Scientist: The target is a DUF3225 domain-containing protein from a Verrucomicrobiota bacterium, and the design is a 76-residue minibinder.

Target sequence: MHRKLKTVFLALVWLTAASAWPAVASSADPVWAFDSVSPDGPDERSSARQVYLLIMRQVAAWNSQDIEGFMAAYWRSPKLVYLDDGEQIFGWDQLYANYLNGFSDRSLMGYLEAQRVKVQMLEPDMAYVLLWWDMLMGRPRSKVVGTSTLVVRRLGDDWKIVASHTTSLQP

Starting binder: MFEDFFEFLEENPEKAEMFESEEMLEELEKHPELFEQFIEDFMSFLYQDPDASPEDIDFIFQFRYNTLKHRFEQAQ

A model of the two together, with the target as the first chain:
Amino acid sequence: MHRKLKTVFLALVWLTAASAWPAVASSADPVWAFDSVSPDGPDERSSARQVYLLIMRQVAAWNSQDIEGFMAAYWRSPKLVYLDDGEQIFGWDQLYANYLNGFSDRSLMGYLEAQRVKVQMLEPDMAYVLLWWDMLMGRPRSKVVGTSTLVVRRLGDDWKIVASHTTSLQP
Amino acid sequence: MFEDFFEFLEENPEKAEMFESEEMLEELEKHPELFEQFIEDFMSFLYQDPDASPEDIDFIFQFRYNTLKHRFEQAQ
């Protein structure tokens, strides 16, 4: 390990032990949490992890300007439920078309951060997800903050978002 | 937590190397709070899910590393 990296690390250890260091406001809550409404089993934690990783892979796809990878997280069905600030999008194909039309210039997609993800397993094959996110836009530079609620189901071997409601706050 | 992360890097030298370019070391020194946030976010995944596969750990590590790099760019 590089000597400077050890030095930075040791400084961090010292600073967090000192009471004079200002607390980072966003570090109080974990970035993801697992809640179960049923008594546990090994499959429930593994399922919650897979749901969390589905969301993180979707965020990574957005940040690679990969609309197809982003859309792959959603249930590919006309029955997909999607609400955006009270406006309903009817099914997977319409949602995909909206993203293609809205971001034909992929540089407009910005950078998406999942600030906090809470996964609640409702059934062995169904999760409810609370997601706090922000998106840093590059032209012009601005920040959009939002929350989403998701229903995620295991369909065959894959977890898919079957319902999503997103609310955003604009500056 | 920071001690556990240091041990993780010693056991995973390829991940430690991701932080060792001169540019990255400069950013870590300039923004220790962002490095602290990276460590907290990554370690919270490991603490909450001791059964995560090496592939899942690698993905989350890379994901958090990319977020950190982007936050450094925002701080410029």
């Amino acid at each position: 390990m590089h000597r400077k990296l050890k030095t930075v690390f040791l400084a961090l250890v010292w600073l967090t032990a000192a009471s004079a260091w200002p607390a980072v406001a966003s570090s109080a809550d974990p970035v993801w949490a697992f809640d179960s409404v049923s008594p546990d089993g090994p499959d429930e934690r593994s399922s919650a992890r897979q749901v969390y990783l589905l969301i993180m892979r979707q965020v990574a796809a957005w940040n690679s300007q990969d609309i197809e990878g982003f859309m792959a997280a959603y249930w590919r069905s006309p029955k997909l439920v999607y609400l955006d600030d009270g406006e309903q999008i009817f099914g997977w194909d319409q949602l995909y078309a909206n993203y293609l039309n809205g971001f034909s210039d992929r540089s407009l997609m910005g950078y998406l951060e999942a600030q906090r993800v809470k996964v609640q397993m409702l059934e062995p094959d169904m999760a409810y997800v609370l997601l706090w996110w922000d998106m840093l836009m590059g032209r012009p530079r601005s920040k959009v903050v939002g929350t989403s609620t998701l229903v995620v189901r295991r369909l065959g071997d894959d977890w898919k978002i079957v319902a999503s409601h997103t609310t955003s706050l604009q500056p | 937590m920071f001690e556990d992360f240091f041990e993780f890097l010693e056991e995973n030298p390829e991940k430690a190397e991701m932080f060792e370019s001169e540019e990255m070391l400069e950013e870590l020194e300039k923004h220790p709070e962002l490095f602290e946030q990276f460590i907290e976010d990554f370690m919270s995944f490991l603490y909450q899910d001791p059964d995560a596969s090496p592939e899942d750990i690698d993905f989350i590590f890379q994901f958090r590393y990319n977020t950190l790099k982007h936050r450094f760019e925002q701080a410029q």

Where does the binder sit?

Colleague: It covers a greasy N-terminal helix of the target, including Leu5, Val8 and Leu12, a loop bearing Trp32, and a helix presenting Arg49, Tyr52, Leu53 and Met56. It also reaches Tyr111 and Glu113 on a strand. All structures and outcomes here are computed predictions, with no binding measured.

Scientist: Call the best design so far the template. How does the candidate D41P+D56E compare with the start?

Colleague: It is predicted to improve binding and becomes the template. In binder helix 4, Pro41 touches target Val31 as the aspartate did. In helix 5, the longer Glu56 keeps the salt bridge to target Arg49, gives up the one to Arg57 and hydrogen-bonds to Gln50. Either change could be responsible.

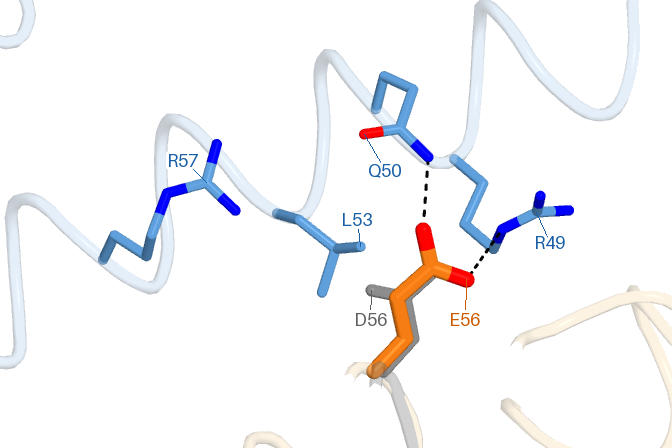
Binder change D56E beside target Arg49, Gln50, Leu53 and Arg57, with the old side chain gray, the new one orange and target residues blue. In every panel, a dashed line is a polar contact in that particular model; the text follows the consensus of the predictions, so the two can differ.

Scientist: What about F19M+F59Y?

Colleague: The modelled interaction gets much weaker. Binder Met19, in helix 2, still meets target Leu5. In helix 5, Phe59 lies against target Leu53, Met56, Arg57 and Ala60, whereas tyrosine retains only Arg57. Its hydroxyl may suit that largely nonpolar patch poorly.

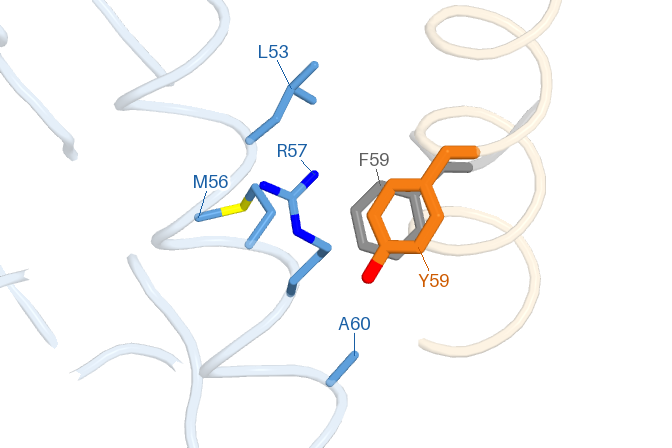
Binder change F59Y with target Leu53, Met56, Arg57 and Ala60.

Scientist: And E33A+E56Q?

Colleague: That pair is predicted to destabilize the complex severely. Binder position 33, in helix 4, has no lasting target contact either way. Gln56 trades the salt bridge with target Arg49 for a hydrogen bond and loses Gln50. The missing charge is a plausible cause, though the alanine may contribute.

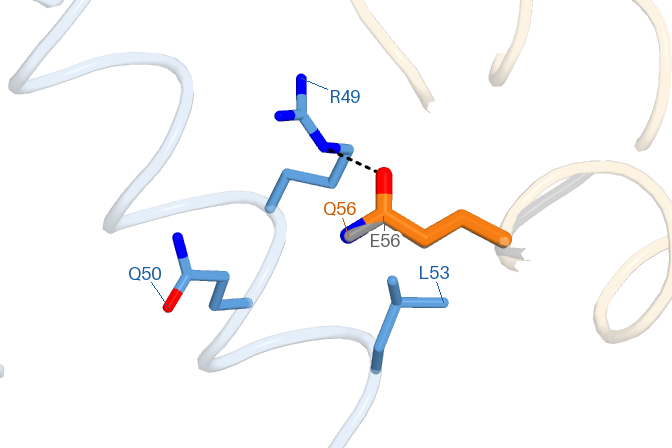
Binder change E56Q with target Arg49, Gln50 and Leu53.

Scientist: What does D49F do, in the loop after binder helix 4?

Colleague: It is predicted to be beneficial, so Phe49 joins the template. The aspartate forms salt bridges with target Arg45 and Arg49. The ring gives those up but rests against both arginines, plus Trp32, Ala48 and Tyr52. That broader packing apparently outweighs the lost charge pairing.

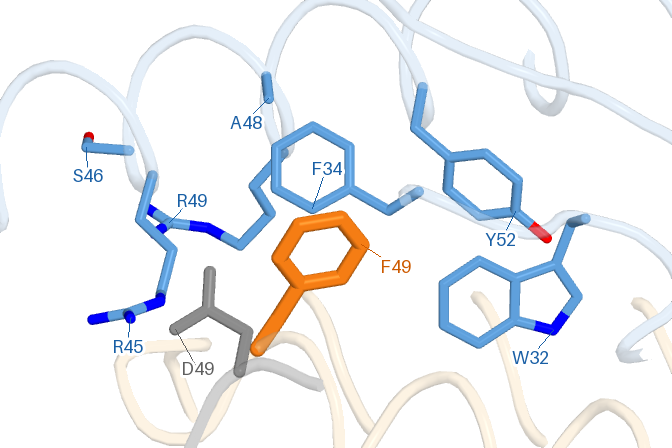
Binder change D49F among target Trp32, Arg45, Ala48, Arg49 and Tyr52.

Scientist: How does L25Q+T67E fare?

Colleague: It is predicted to be neutral, and the template stays. In binder helix 3, Leu25 leans on target His2, Lys4 and Leu5, while glutamine only grazes that area. Glu67, in helix 5, puts a like charge near target Glu113. Both look unfavorable, so the contacts don't explain the tolerance.

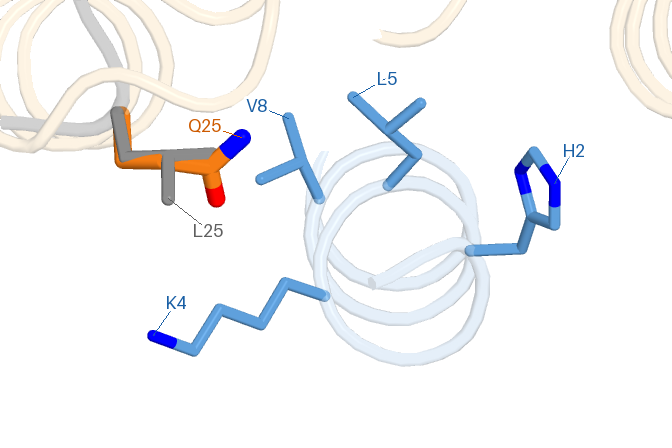
Binder change L25Q with target His2, Lys4, Leu5 and Val8.

Scientist: What happens with E20H?

Colleague: Predicted binding is essentially unchanged. Glu20, in binder helix 2, hydrogen-bonds to the backbone of target His2, and histidine merely brushes that residue. The bond seems dispensable, perhaps because small gains elsewhere offset it.

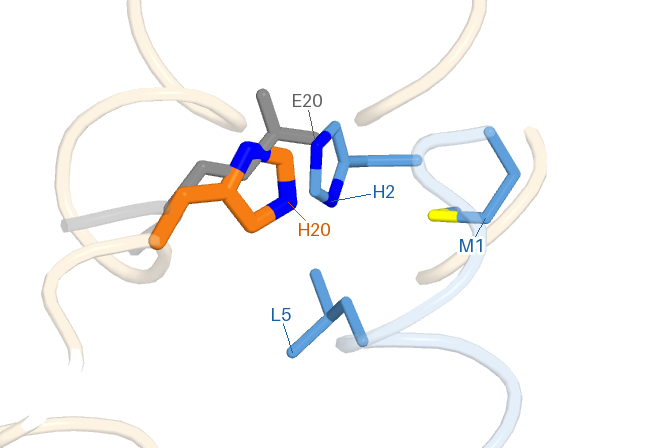
Binder change E20H with target Met1, His2 and Leu5.

Scientist: And E36S, in helix 4?

Colleague: The modelled interaction holds steady. Binder Glu36 rests against target Leu12, which the shorter serine hardly reaches. Binder Pro32 picks up contact with that leucine and may compensate.

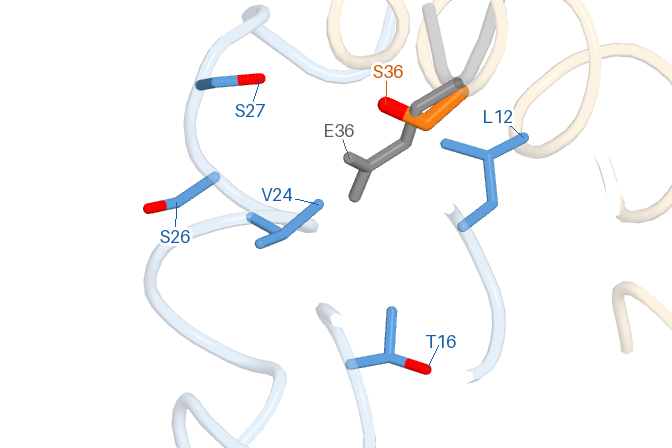
Binder change E36S with target Leu12, Thr16 and Ser27.

Scientist: What comes of E10Q+F49I?

Colleague: It is predicted to impair binding sharply. Binder position 10, in helix 1, only skims target Met1 with either residue. Ile49 keeps target Arg49 but loses Trp32, Arg45, Ala48 and Tyr52. I suspect the isoleucine, which offers neither the ring's broad face nor the original aspartate's charge.

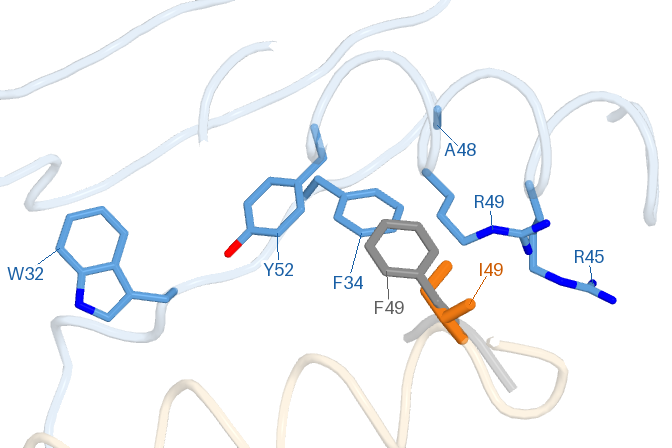
Binder change F49I with target Trp32, Arg45, Ala48, Arg49 and Tyr52.

Scientist: Suppose the candidate is E3R+F19M.

Colleague: The predicted effect is neutral. Binder Arg3, in helix 1, loses the glutamate's faint contact with target Phe9, and Met19 preserves the nonpolar contact with target Leu5. Since methionine is tolerated here, F59Y becomes the likelier cause of the earlier drop.

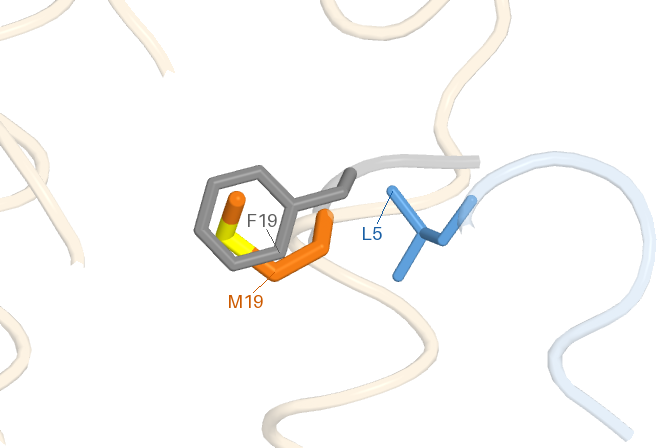
Binder change F19M beside target Leu5.

Scientist: What about L25M+E29F, both in helix 3?

Colleague: Together they are predicted to destabilize the complex. Binder Met25 keeps target Leu5 but loses His2 and Lys4, while Phe29 adds Leu12 to the glutamate's contact with Val8. The binder shifts, and its Phe6 and Leu9 leave target Met1. The added bulk may disturb the fit, but the two changes can't be separated.

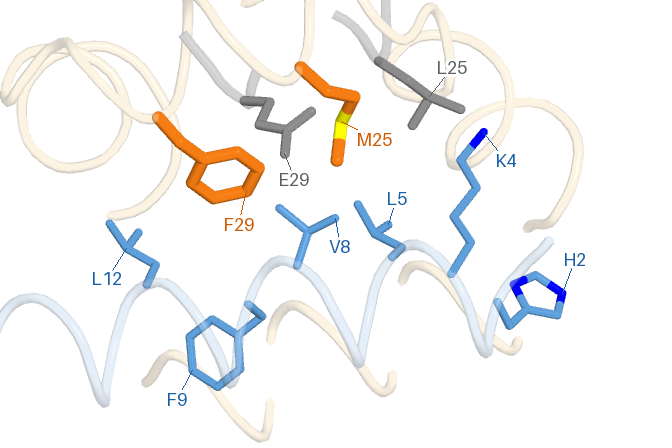
Binder changes L25M+E29F with target His2, Lys4, Leu5, Val8 and Leu12.

Scientist: And D51E, in the loop carrying Phe49?

Colleague: The model shows no real difference in binding. Binder Asp51 already pairs with target Arg49, and the longer glutamate reaches Arg45 too. Either acid seems to suit this positive patch, and the template keeps aspartate.

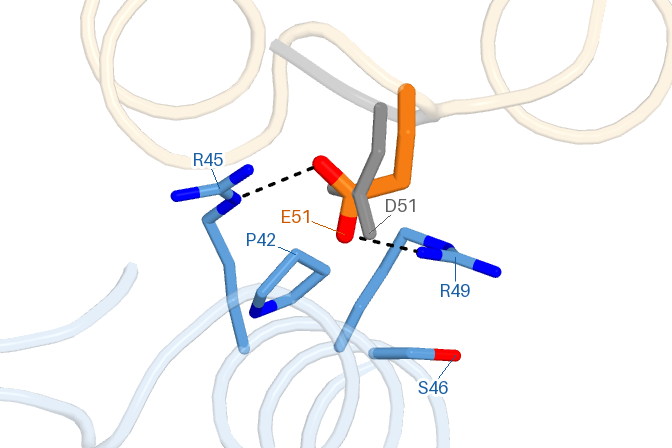
Binder change D51E with target Arg45 and Arg49.

Scientist: What if E36K reverses the charge at binder position 36?

Colleague: That is predicted to be neutral. Lysine makes only glancing contact with target Leu12, where glutamate packs. With serine also tolerated, neither charge nor length appears important here.

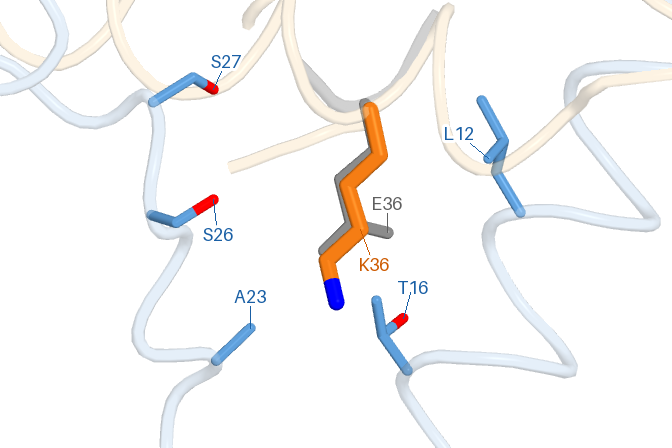
Binder change E36K with target Leu12, Thr16 and Ser27.

Scientist: How does F35W+R64A turn out?

Colleague: The modelled interaction gets weaker. In binder helix 4, the larger Trp35 keeps target Leu5 but exchanges Val8 for Leu12. In helix 5, alanine cannot make Arg64's hydrogen bond to target Tyr52. Altered packing, the lost bond or both could account for it.

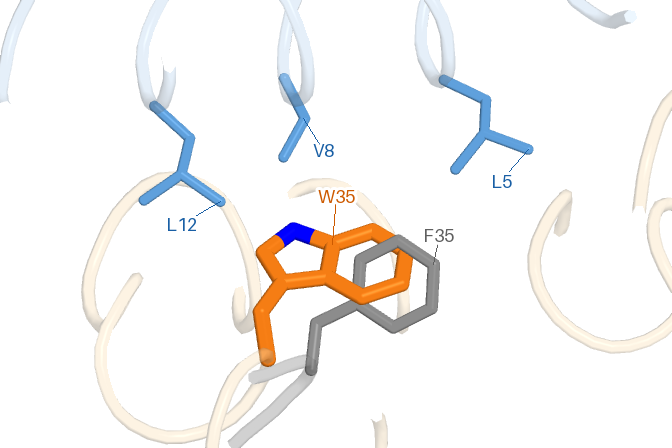
Binder change F35W with target Leu5, Val8 and Leu12.

Scientist: What does F49K do by itself?

Colleague: It is predicted to be strongly deleterious, and the model can no longer place the binder reliably, so there are no new contacts to interpret. Presumably lysine both forfeits the ring's packing and brings positive charge toward target Arg45 and Arg49.

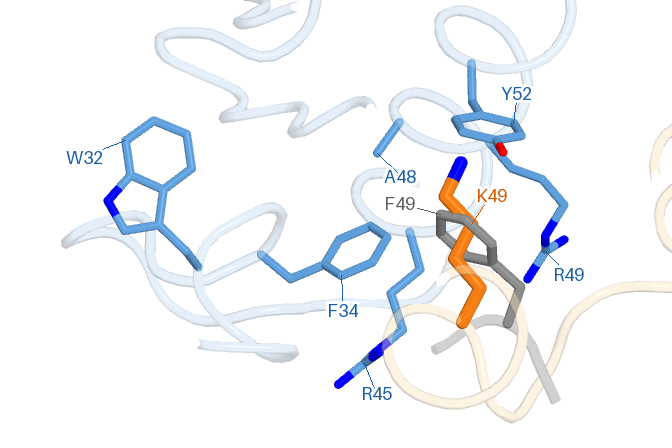
Binder change F49K with target Trp32, Arg45, Arg49 and Tyr52.

Scientist: And I39L+P41A, within helix 4?

Colleague: Binding is predicted to stay about level. Binder Leu39 loses the isoleucine's marginal contact with target Leu12, while Ala41 touches Val31 just as proline does. Proline thus seems unnecessary, hinting that D56E supplied the earlier gain.

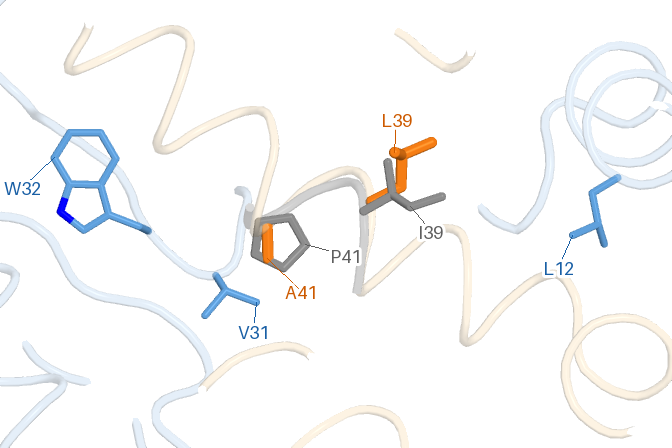
Binder changes I39L+P41A with target Leu12, Val31 and Trp32.

Scientist: What about I39K+R64P?

Colleague: The pair is predicted to impair binding greatly. Binder Lys39 finds no stable partner, and Pro64 loses the hydrogen bond to target Tyr52. The binder moves, and its helix 1 sheds contacts with target Met1, Phe9 and Thr16. Proline may distort helix 5, though lysine replacing a nonpolar residue could also hurt.

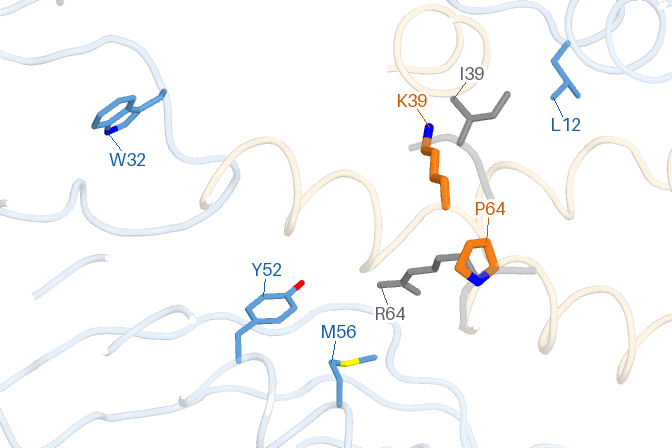
Binder changes I39K+R64P with target Leu12, Trp32, Tyr52 and Met56.

Scientist: What is the effect of E40N?

Colleague: Little or none on the modelled interaction. Glu40, in binder helix 4, touches Ser27 in a target loop, and the shorter asparagine lets go. That contact apparently contributes little.

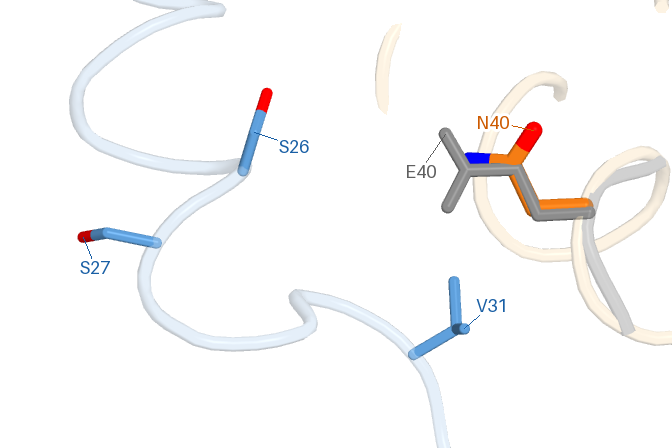
Binder change E40N with target Ser26, Ser27 and Val31.

Scientist: And A52R+F63W?

Colleague: That is predicted to destabilize the complex substantially. Binder loop position 52 only grazes target Arg49 either way, though arginine brings a like charge nearby. In helix 5, Phe63 covers target Met56, Val59 and Ala60, whereas tryptophan keeps only Met56. Binder Thr67 gains hydrogen bonds to target Tyr111, but binder Phe45, Phe59 and Arg64 all lose contacts. The bigger ring may fit badly, although the added charge could share the blame.

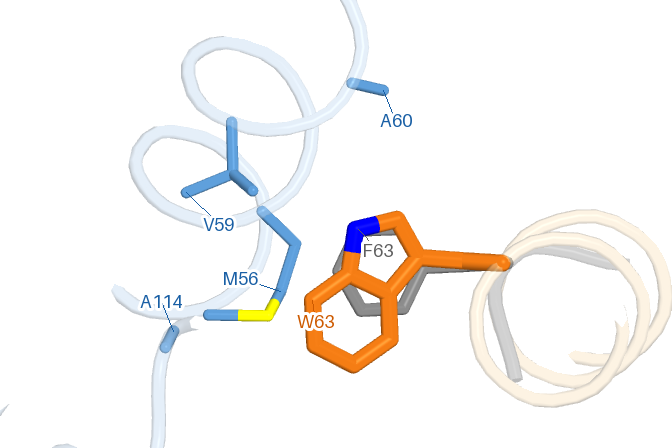
Binder change F63W with target Met56, Val59 and Ala60.

Scientist: Which design is best overall?

Colleague: The template carrying D41P+D49F+D56E. It is predicted to bind far better than the start, and its interface is modelled with confidence.

Final binder: MFEDFFEFLEENPEKAEMFESEEMLEELEKHPELFEQFIEPFMSFLYQFPDASPEEIDFIFQFRYNTLKHRFEQAQ

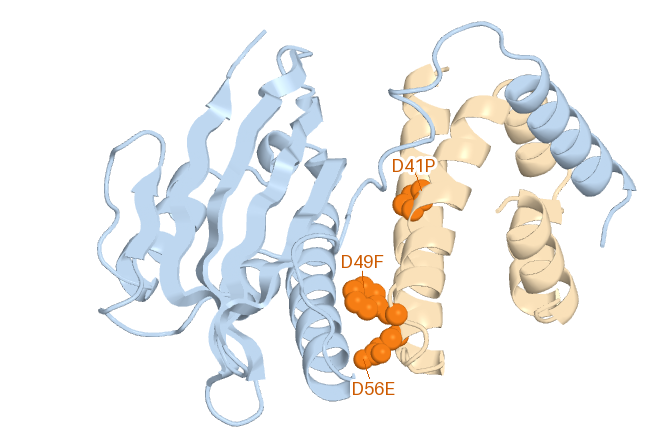
The whole final complex, with the target pale blue, the binder pale orange and side chains that differ from the start as orange spheres.

Scientist: So what does this target want from a binder?

Colleague: Most clearly, the predictions favor phenylalanine at binder position 49, nestled among target Trp32, Arg45, Arg49 and Tyr52. They also favor acids at binder positions 51 and 56, facing that same Arg49. Paired changes suggest keeping binder Phe59 and Phe63 on the nonpolar surface around target Met56, and binder Arg64 for its bond to target Tyr52.

Along the target's N-terminal helix, the template relies on nonpolar residues such as Phe2, Phe6, Phe19 and Phe35, while binder positions 20, 36 and 40 tolerate the polar alternatives tried.

The predictions argue against lysine at binder position 49. With less certainty, since each came with a second change, they disfavor isoleucine there, removing the charge at 56, larger rings at 35, 59 or 63, added bulk in helix 3, and proline within helix 5.